The target is a DUF427 domain-containing protein from Catellatospora.

Target sequence: MRVRALWRGTVLADGPDTVRRDGAVYFPREAVRWAHLRPSGTRTLCPWKGVAVYYTAEAGGATGRDLAWSYRYPWPWAWRLRRRVAFGPPVTLEPVAPRADPSGPSARA

Starting minibinder sequence: QVNPPPLPPMRITVATVDAIVAHYRRVVEAVRSGRMGELAFRERFEARSADGRRRIELETDGDRLHMRIYLESGELRFAASGPLRAQ

This is the structural model for those sequences.
């Protein structure tokens, strides 16, 4: 399922191949708009997933501290999350349903 | 940040993060590359949360990882384990 992550009108991530775990959506690295993220230095340990590294979002002159996180070496039972990026509030998620009626032309003459 | 597990994520110091990740990465890479002889058969790593109130244990025993968190009281509050070769 294709998902788009939005913050203050800016797309922070957009793409297919997302993984949903524990109420969060984890984007593959290639779906992430890295120009809007910088490492924050914040770390947490999640007992279920491992050590998370955090990113600060920057868009439109605004800074959103620790709005994104990633597990670079998640525990073995959470390995599907490896190097994916998730976003928390106030980032919003919108489905972009590729199986629905795609808005682009499906056949170009 | 994420939906709550029974025990929510906790802040840890950068030094503790580096030590946990370095230990875990070394073990994972050795197991998955077939270099098990480079590991102590049983390795235990201990660290504390940033506020010092919780003790974190990370233990490998051959091809499994065990993670435990203890409260100040000594009570085991969280435990999980799994094979290192599983994804």
């Amino acid at each position: 399922m294709r998902v788009r992550a939005l913050w203050r009108g800016t797309v922070l991530a957009d793409g297919p191949d997302t993984v949903r775990r524990d109420g969060a959506v984890y984007f593959p690295r290639e779906a992430v708009r890295w120009a809007h993220l910088r490492p924050s230095g914040t770390r947490t340990l999640c007992p279920w997933k491992g050590v998370a590294v955090y990113y600060t979002a920057e868009a439109g002159g605004a800074t959103g501290r620790d709005l994104a996180w990633s597990y670079r070496y998640p525990w073995p039972w959470a390995w599907r999350l490896r190097r994916r990026v998730a976003f928390g509030p106030p980032v919003t998620l919108e489905p972009v349903a590729p199986r629905a009626d795609p808005s682009g032309p499906s056949a170009r003459a | 940040q994420v939906n709550p597990p029974p025990l929510p994520p906790m802040r840890i110091t950068v030094a503790t993060v580096d030590a946990i990740v370095a230990h875990y990465r070394r073990v994972v890479e050795a197991v998955r590359s077939g270099r098990m002889g480079e590991l102590a058969f049983r390795e235990r790593f201990e660290a504390r949360s940033a506020d010092g109130r919780r003790r974190i244990e990370l233990e490998t025993d051959g091809d499994r990882l065990h993670m435990r968190i203890y409260l100040e009281s000594g009570e085991l509050r969280f435990a999980a384990s799994g094979p290192l070769r599983a994804q």

All structures and binding outcomes here are computed predictions, not measurements.

Trial 1. Binder I12 touches target L45 and V51, while binder Y24 lies against target Y73 through P76 and hydrogen-bonds to the P74 backbone. How do I to K at position 12 and Y to A at position 24 affect binding?

Prediction: Binding weakens, and no reliable pose emerges. Lost hydrophobic contact at either position could be responsible. The parent sequence, meaning the best design so far, changes only when a variant improves on it.

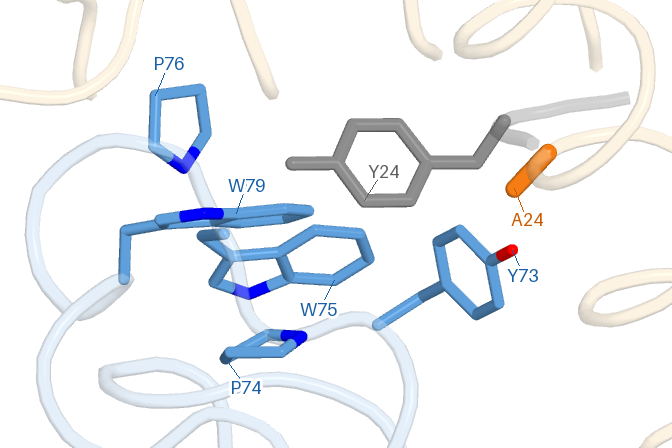
Y to A at position 24, overlaid on the parent pose near target Y73 through P76 and W79 (old side chain gray, new orange, target blue). Here and below, any dashes link polar atoms that lie close in one sampled model; a bond that most other predictions lack is treated as absent in the text.

Trial 2. Binder loop residue N3 hydrogen-bonds to the backbone of target D22. Does N to P at position 3 strengthen binding?

Prediction: No, binding stays about the same. The pose is uncertain, but proline cannot donate that bond, suggesting it matters little.

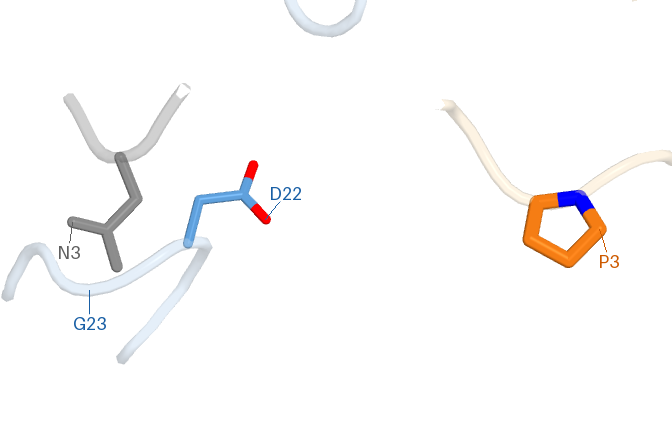
N to P at position 3, overlaid on the parent pose near target D22 and G23.

Trial 3. Binder R25 touches and hydrogen-bonds to target Y73. Binder R11 and S81 graze target R43 and W77, respectively, and binder Q1 has no lasting contact. Is combining Q to F at position 1, R to E at 11, R to M at 25 and S to R at 81 an upgrade?

Prediction: No, it's a downgrade, without a dependable pose. Losing the bond to Y73 is one possible cause.

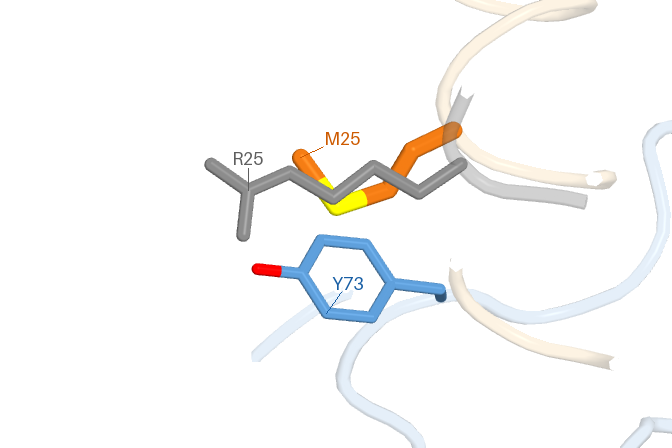
R to M at position 25, beside target Y73.

Trial 4. Binder strand residue L65 rests on target P76. What consequence does L to V at position 65 have for binding?

Prediction: Essentially none. The pose is unresolved, but a smaller hydrophobic residue seems tolerable here.

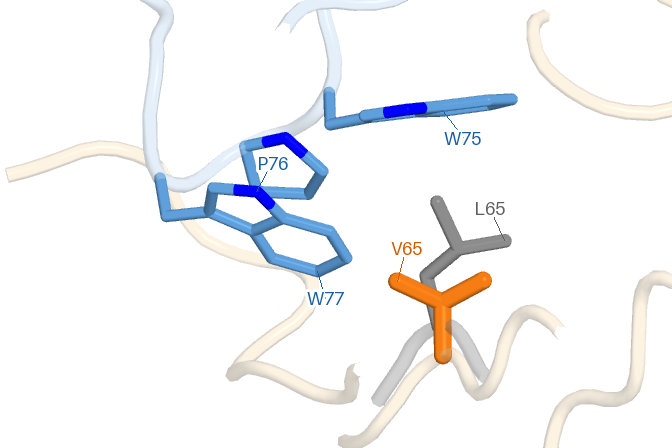
L to V at position 65, near target W75, P76 and W77.

Trial 5. Binder M10 touches target L45 and pairs with its backbone, binder Y24 and R25 engage the target's Y73 loop, and binder G82 brushes target W77. Do M to L at position 10, Y to E at 24, R to I at 25 and G to A at 82 strengthen binding?

Prediction: No, binding gets weaker, with no trustworthy pose. Glutamate may suit the loop's aromatic and proline rings poorly, though its effect is not isolated.

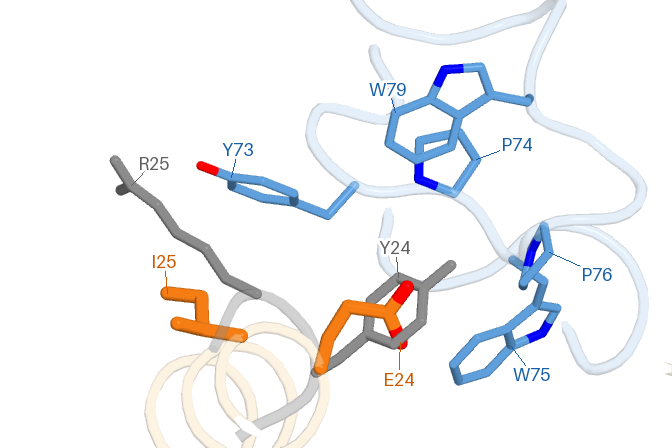
Y to E at position 24 and R to I at 25, near target Y73 through P76.

Trial 6. Binder L65 contacts target P76, and binder S81 skims target W77. Is L to V at position 65 with S to T at 81 an upgrade?

Prediction: No, it's a sideways move. The pose is uncertain, but both strand substitutions largely preserve side-chain chemistry, which may explain the tolerance.

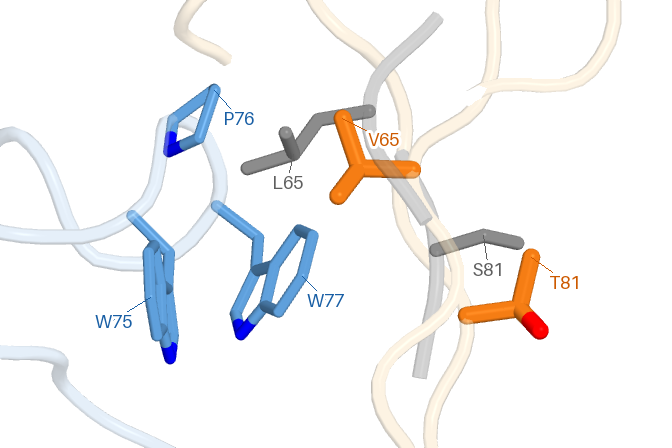
L to V at position 65 and S to T at 81, near target W75 through W77.

Trial 7. Binder P8 grazes target L45 and P47, while V17, in the binder's first helix, touches target R43 and V51. What do P to F at position 8 and V to M at 17 do to binding?

Prediction: Binding becomes much stronger, and this becomes the parent sequence. F8 makes no steady contact, whereas M17 keeps valine's partners and adds target A52 and V53. The pose shifts: binder I12 gains a backbone hydrogen bond with target R43, and binder P6 and L7 lose packing against target W48 and P47. Methionine's reach plausibly helps, but removing the proline may also contribute.

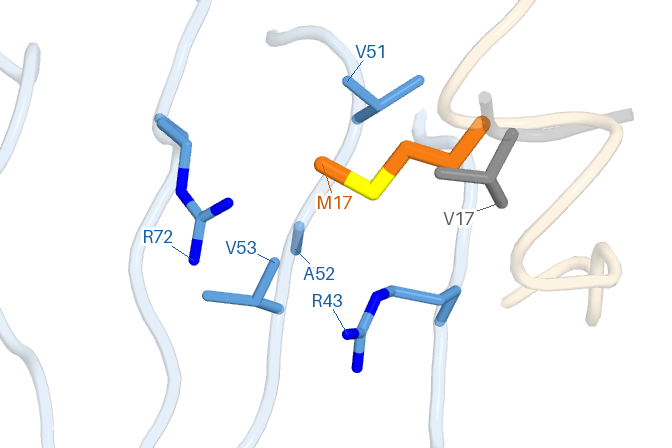
V to M at position 17, near target R43, V51, A52 and V53.

Trial 8. Binder strand residue M67 touches target L45, P47 and W75. Does M to V at position 67 strengthen binding?

Prediction: Yes, it strengthens binding and is carried forward. V67 retains P47 and W75 but gives up L45, so the gain may reflect valine's preference for strands.

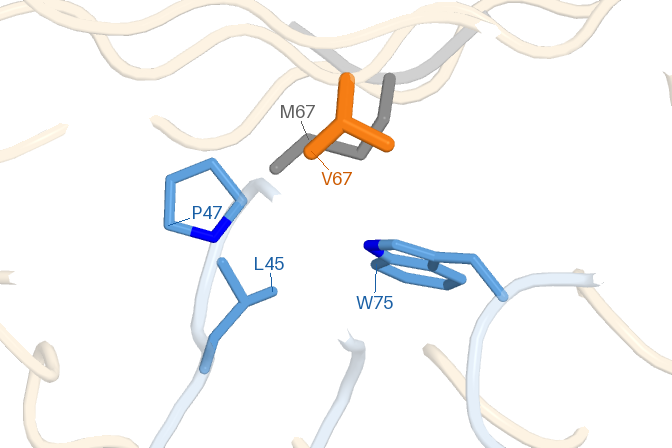
M to V at position 67, near target L45, P47 and W75.

Trial 9. Binder N3 now lacks a stable partner, and binder I20 meets target V51. Is N to K at position 3 with I to S at 20 an upgrade?

Prediction: No, it's a large downgrade, with no reliable pose. Serine may cost both hydrophobic contact and helix stability, although lysine could share responsibility.

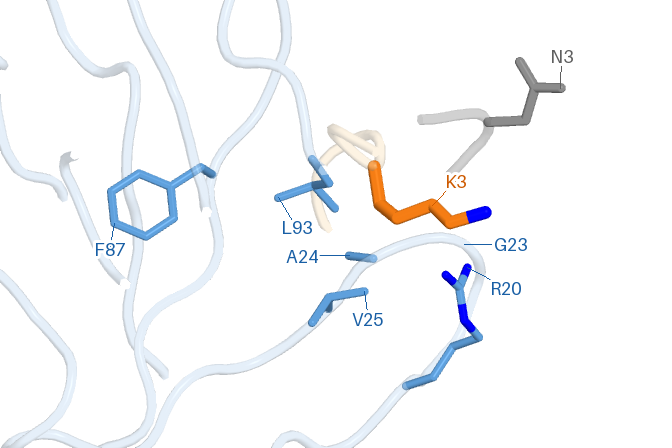
N to K at position 3, overlaid on the parent pose near target R20, G23, A24 and V25.

Trial 10. Binder loop residues M10 and I12 form backbone hydrogen bonds with target L45 and R43, respectively, and together cover target R43 through L45. How do M to L at position 10 and I to L at 12 affect binding?

Prediction: Binding becomes weaker. In a shifted pose both bonds disappear, L10 only brushes L45, and L12 touches L45 alone. Disrupted pairing with this target strand is the likely cause.

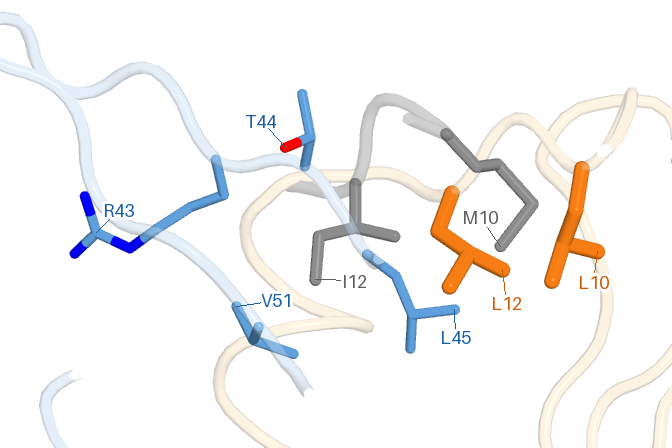
M to L at position 10 and I to L at 12, near target R43 through L45.

Trial 11. Binder I12 pairs with target R43, and binder helix residue V21 touches target Y73. Do I to L at position 12 and V to Q at 21 strengthen binding?

Prediction: No, binding gets weaker. The binder shifts, placing L12 on target L45 and Q21 on target V51. A new salt bridge from binder D18 to target R43 apparently cannot offset losing the same backbone bonds.

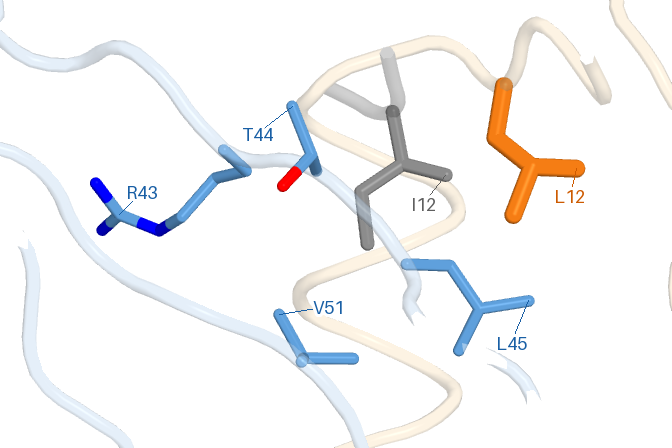
I to L at position 12, near target R43 through L45 and V51.

Trial 12. Binder I12 lies along target R43, T44 and L45. Is I to L at position 12 alone an upgrade over the parent sequence?

Prediction: No, it's a downgrade. L12 keeps only L45, the pose shifts, and binder positions 10 and 12 lose their backbone bonds. Isoleucine's branching near the backbone may favor the extended shape needed for pairing. This substitution could explain the previous two results.

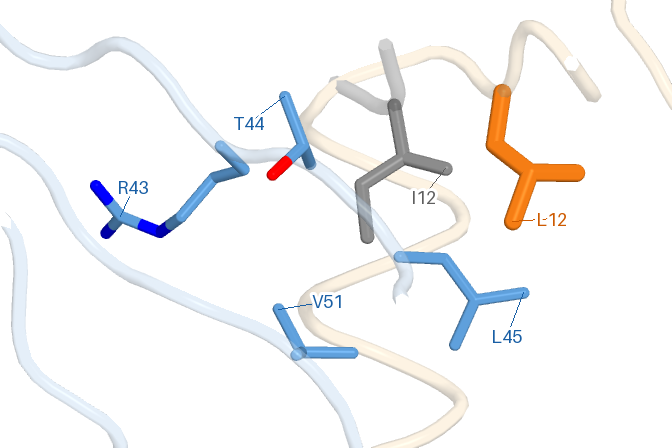
I to L at position 12, beside target R43, T44, L45 and V51.

Trial 13. Binder M10 pairs with target L45 and binder V21 touches target Y73, while binder V28 and F41 have no steady target contact. What consequence do M to L at position 10, V to Q at 21, V to R at 28 and F to P at 41 have for binding?

Prediction: Binding becomes stronger, and all four enter the parent sequence. L10 keeps the backbone bond, Q21 meets target V51, and P41 stays off the interface. R28 hydrogen-bonds to target Y73 and lies against target Y73, P76 and W79. Its long, polar-tipped side chain may supply the gain, but no substitution is isolated.

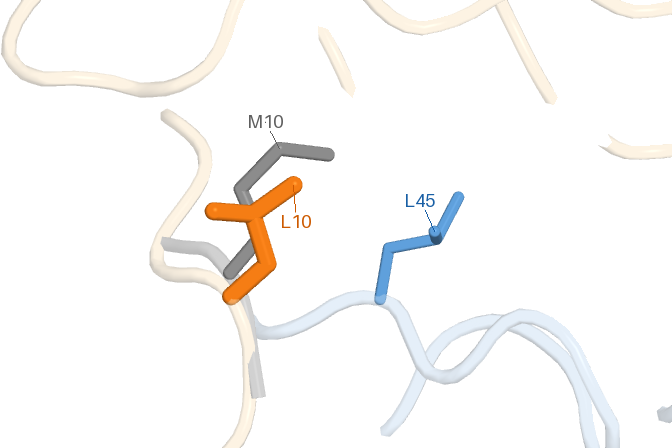
M to L at position 10, beside target L45.

Trial 14. Binder I12 now contacts target V51 as well as R43 through L45. Does I to D at position 12 strengthen binding?

Prediction: No, binding gets weaker. D12 merely grazes R43 and loses the backbone bond. Hydrophobic shape seems to matter more here than a charge complementary to arginine.

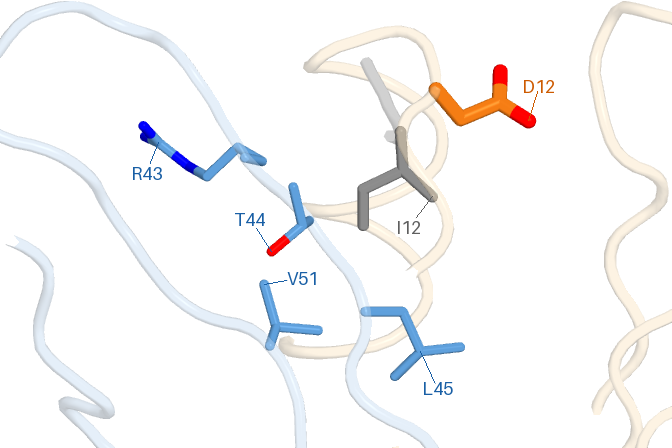
I to D at position 12, near target R43 through L45 and V51.

Trial 15. Binder I12 and Y24 hold the target's R43 strand and Y73 loop, while binder L7 and S81 skim target W48 and W77. Is combining L to R at position 7, I to F at 12, Y to K at 24 and S to V at 81 an upgrade?

Prediction: No, it's a large downgrade, and the pose shifts. R7 has no lasting contact, V81 still skims W77, and F12 retains only target L45. K24 hydrogen-bonds to the target backbone at Y73 and P74 but packs only against W75. Poorer packing at both sites probably contributes.

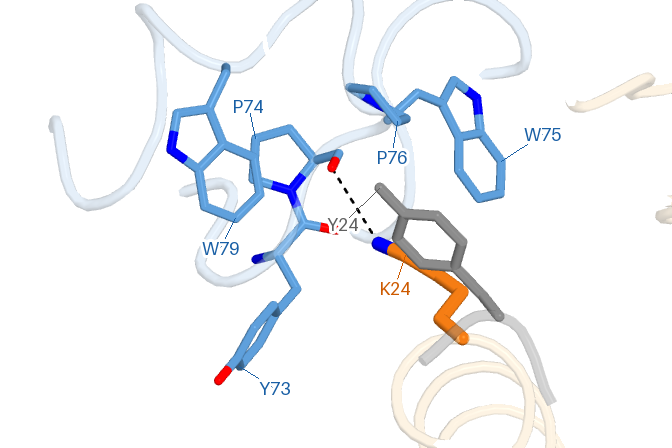
Y to K at position 24, near target Y73 through P76 and W79.

Trial 16. Binder R28 engages target Y73, P76 and W79. Binder I20 lightly touches target L45, V51 and W75, and binder P83 and Q87 graze the target around P76. What do I to F at position 20, R to M at 28, P to A at 83 and Q to M at 87 do to binding?

Prediction: Binding becomes much weaker. F20 packs more closely, A83 brushes P76 and M87 rests on W79, but M28 loses Y73 and binder I12 loses its hold on target R43. The lost hydrogen bonds may outweigh the added packing.

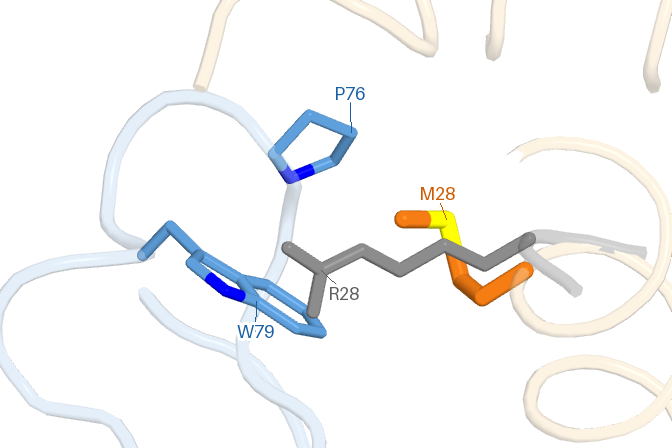
R to M at position 28, with the parent overlaid on the new pose near target P76 and W79.

The best design comes from trial 13 and is predicted to bind far better than the start: QVNPPPLFPLRITVATMDAIQAHYRRVREAVRSGRMGELAPRERFEARSADGRRRIELETDGDRLHVRIYLESGELRFAASGPLRAQ

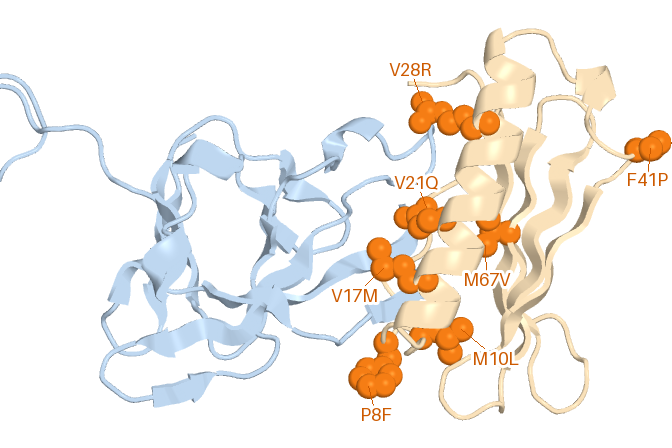
The final complex, with the target pale blue, the binder pale orange and substituted side chains as orange spheres.

The predictions favor a binder that pairs its backbone at positions 10 and 12 with target L45 and R43. Position 10 accepts methionine or leucine, while position 12 prefers isoleucine. Compact, hydrophobic valine at 67 suits target P47 and W75.

Less certainly, because the substitutions come in groups, they favor a long hydrophobic side chain at 17 reaching target V51 and V53, with tyrosine at 24 and arginine at 28 supplying packing and hydrogen bonds to the target's Y73 loop. They argue against leucine or aspartate at 12 and, more tentatively, against replacing binder I20, Y24, R25 or R28.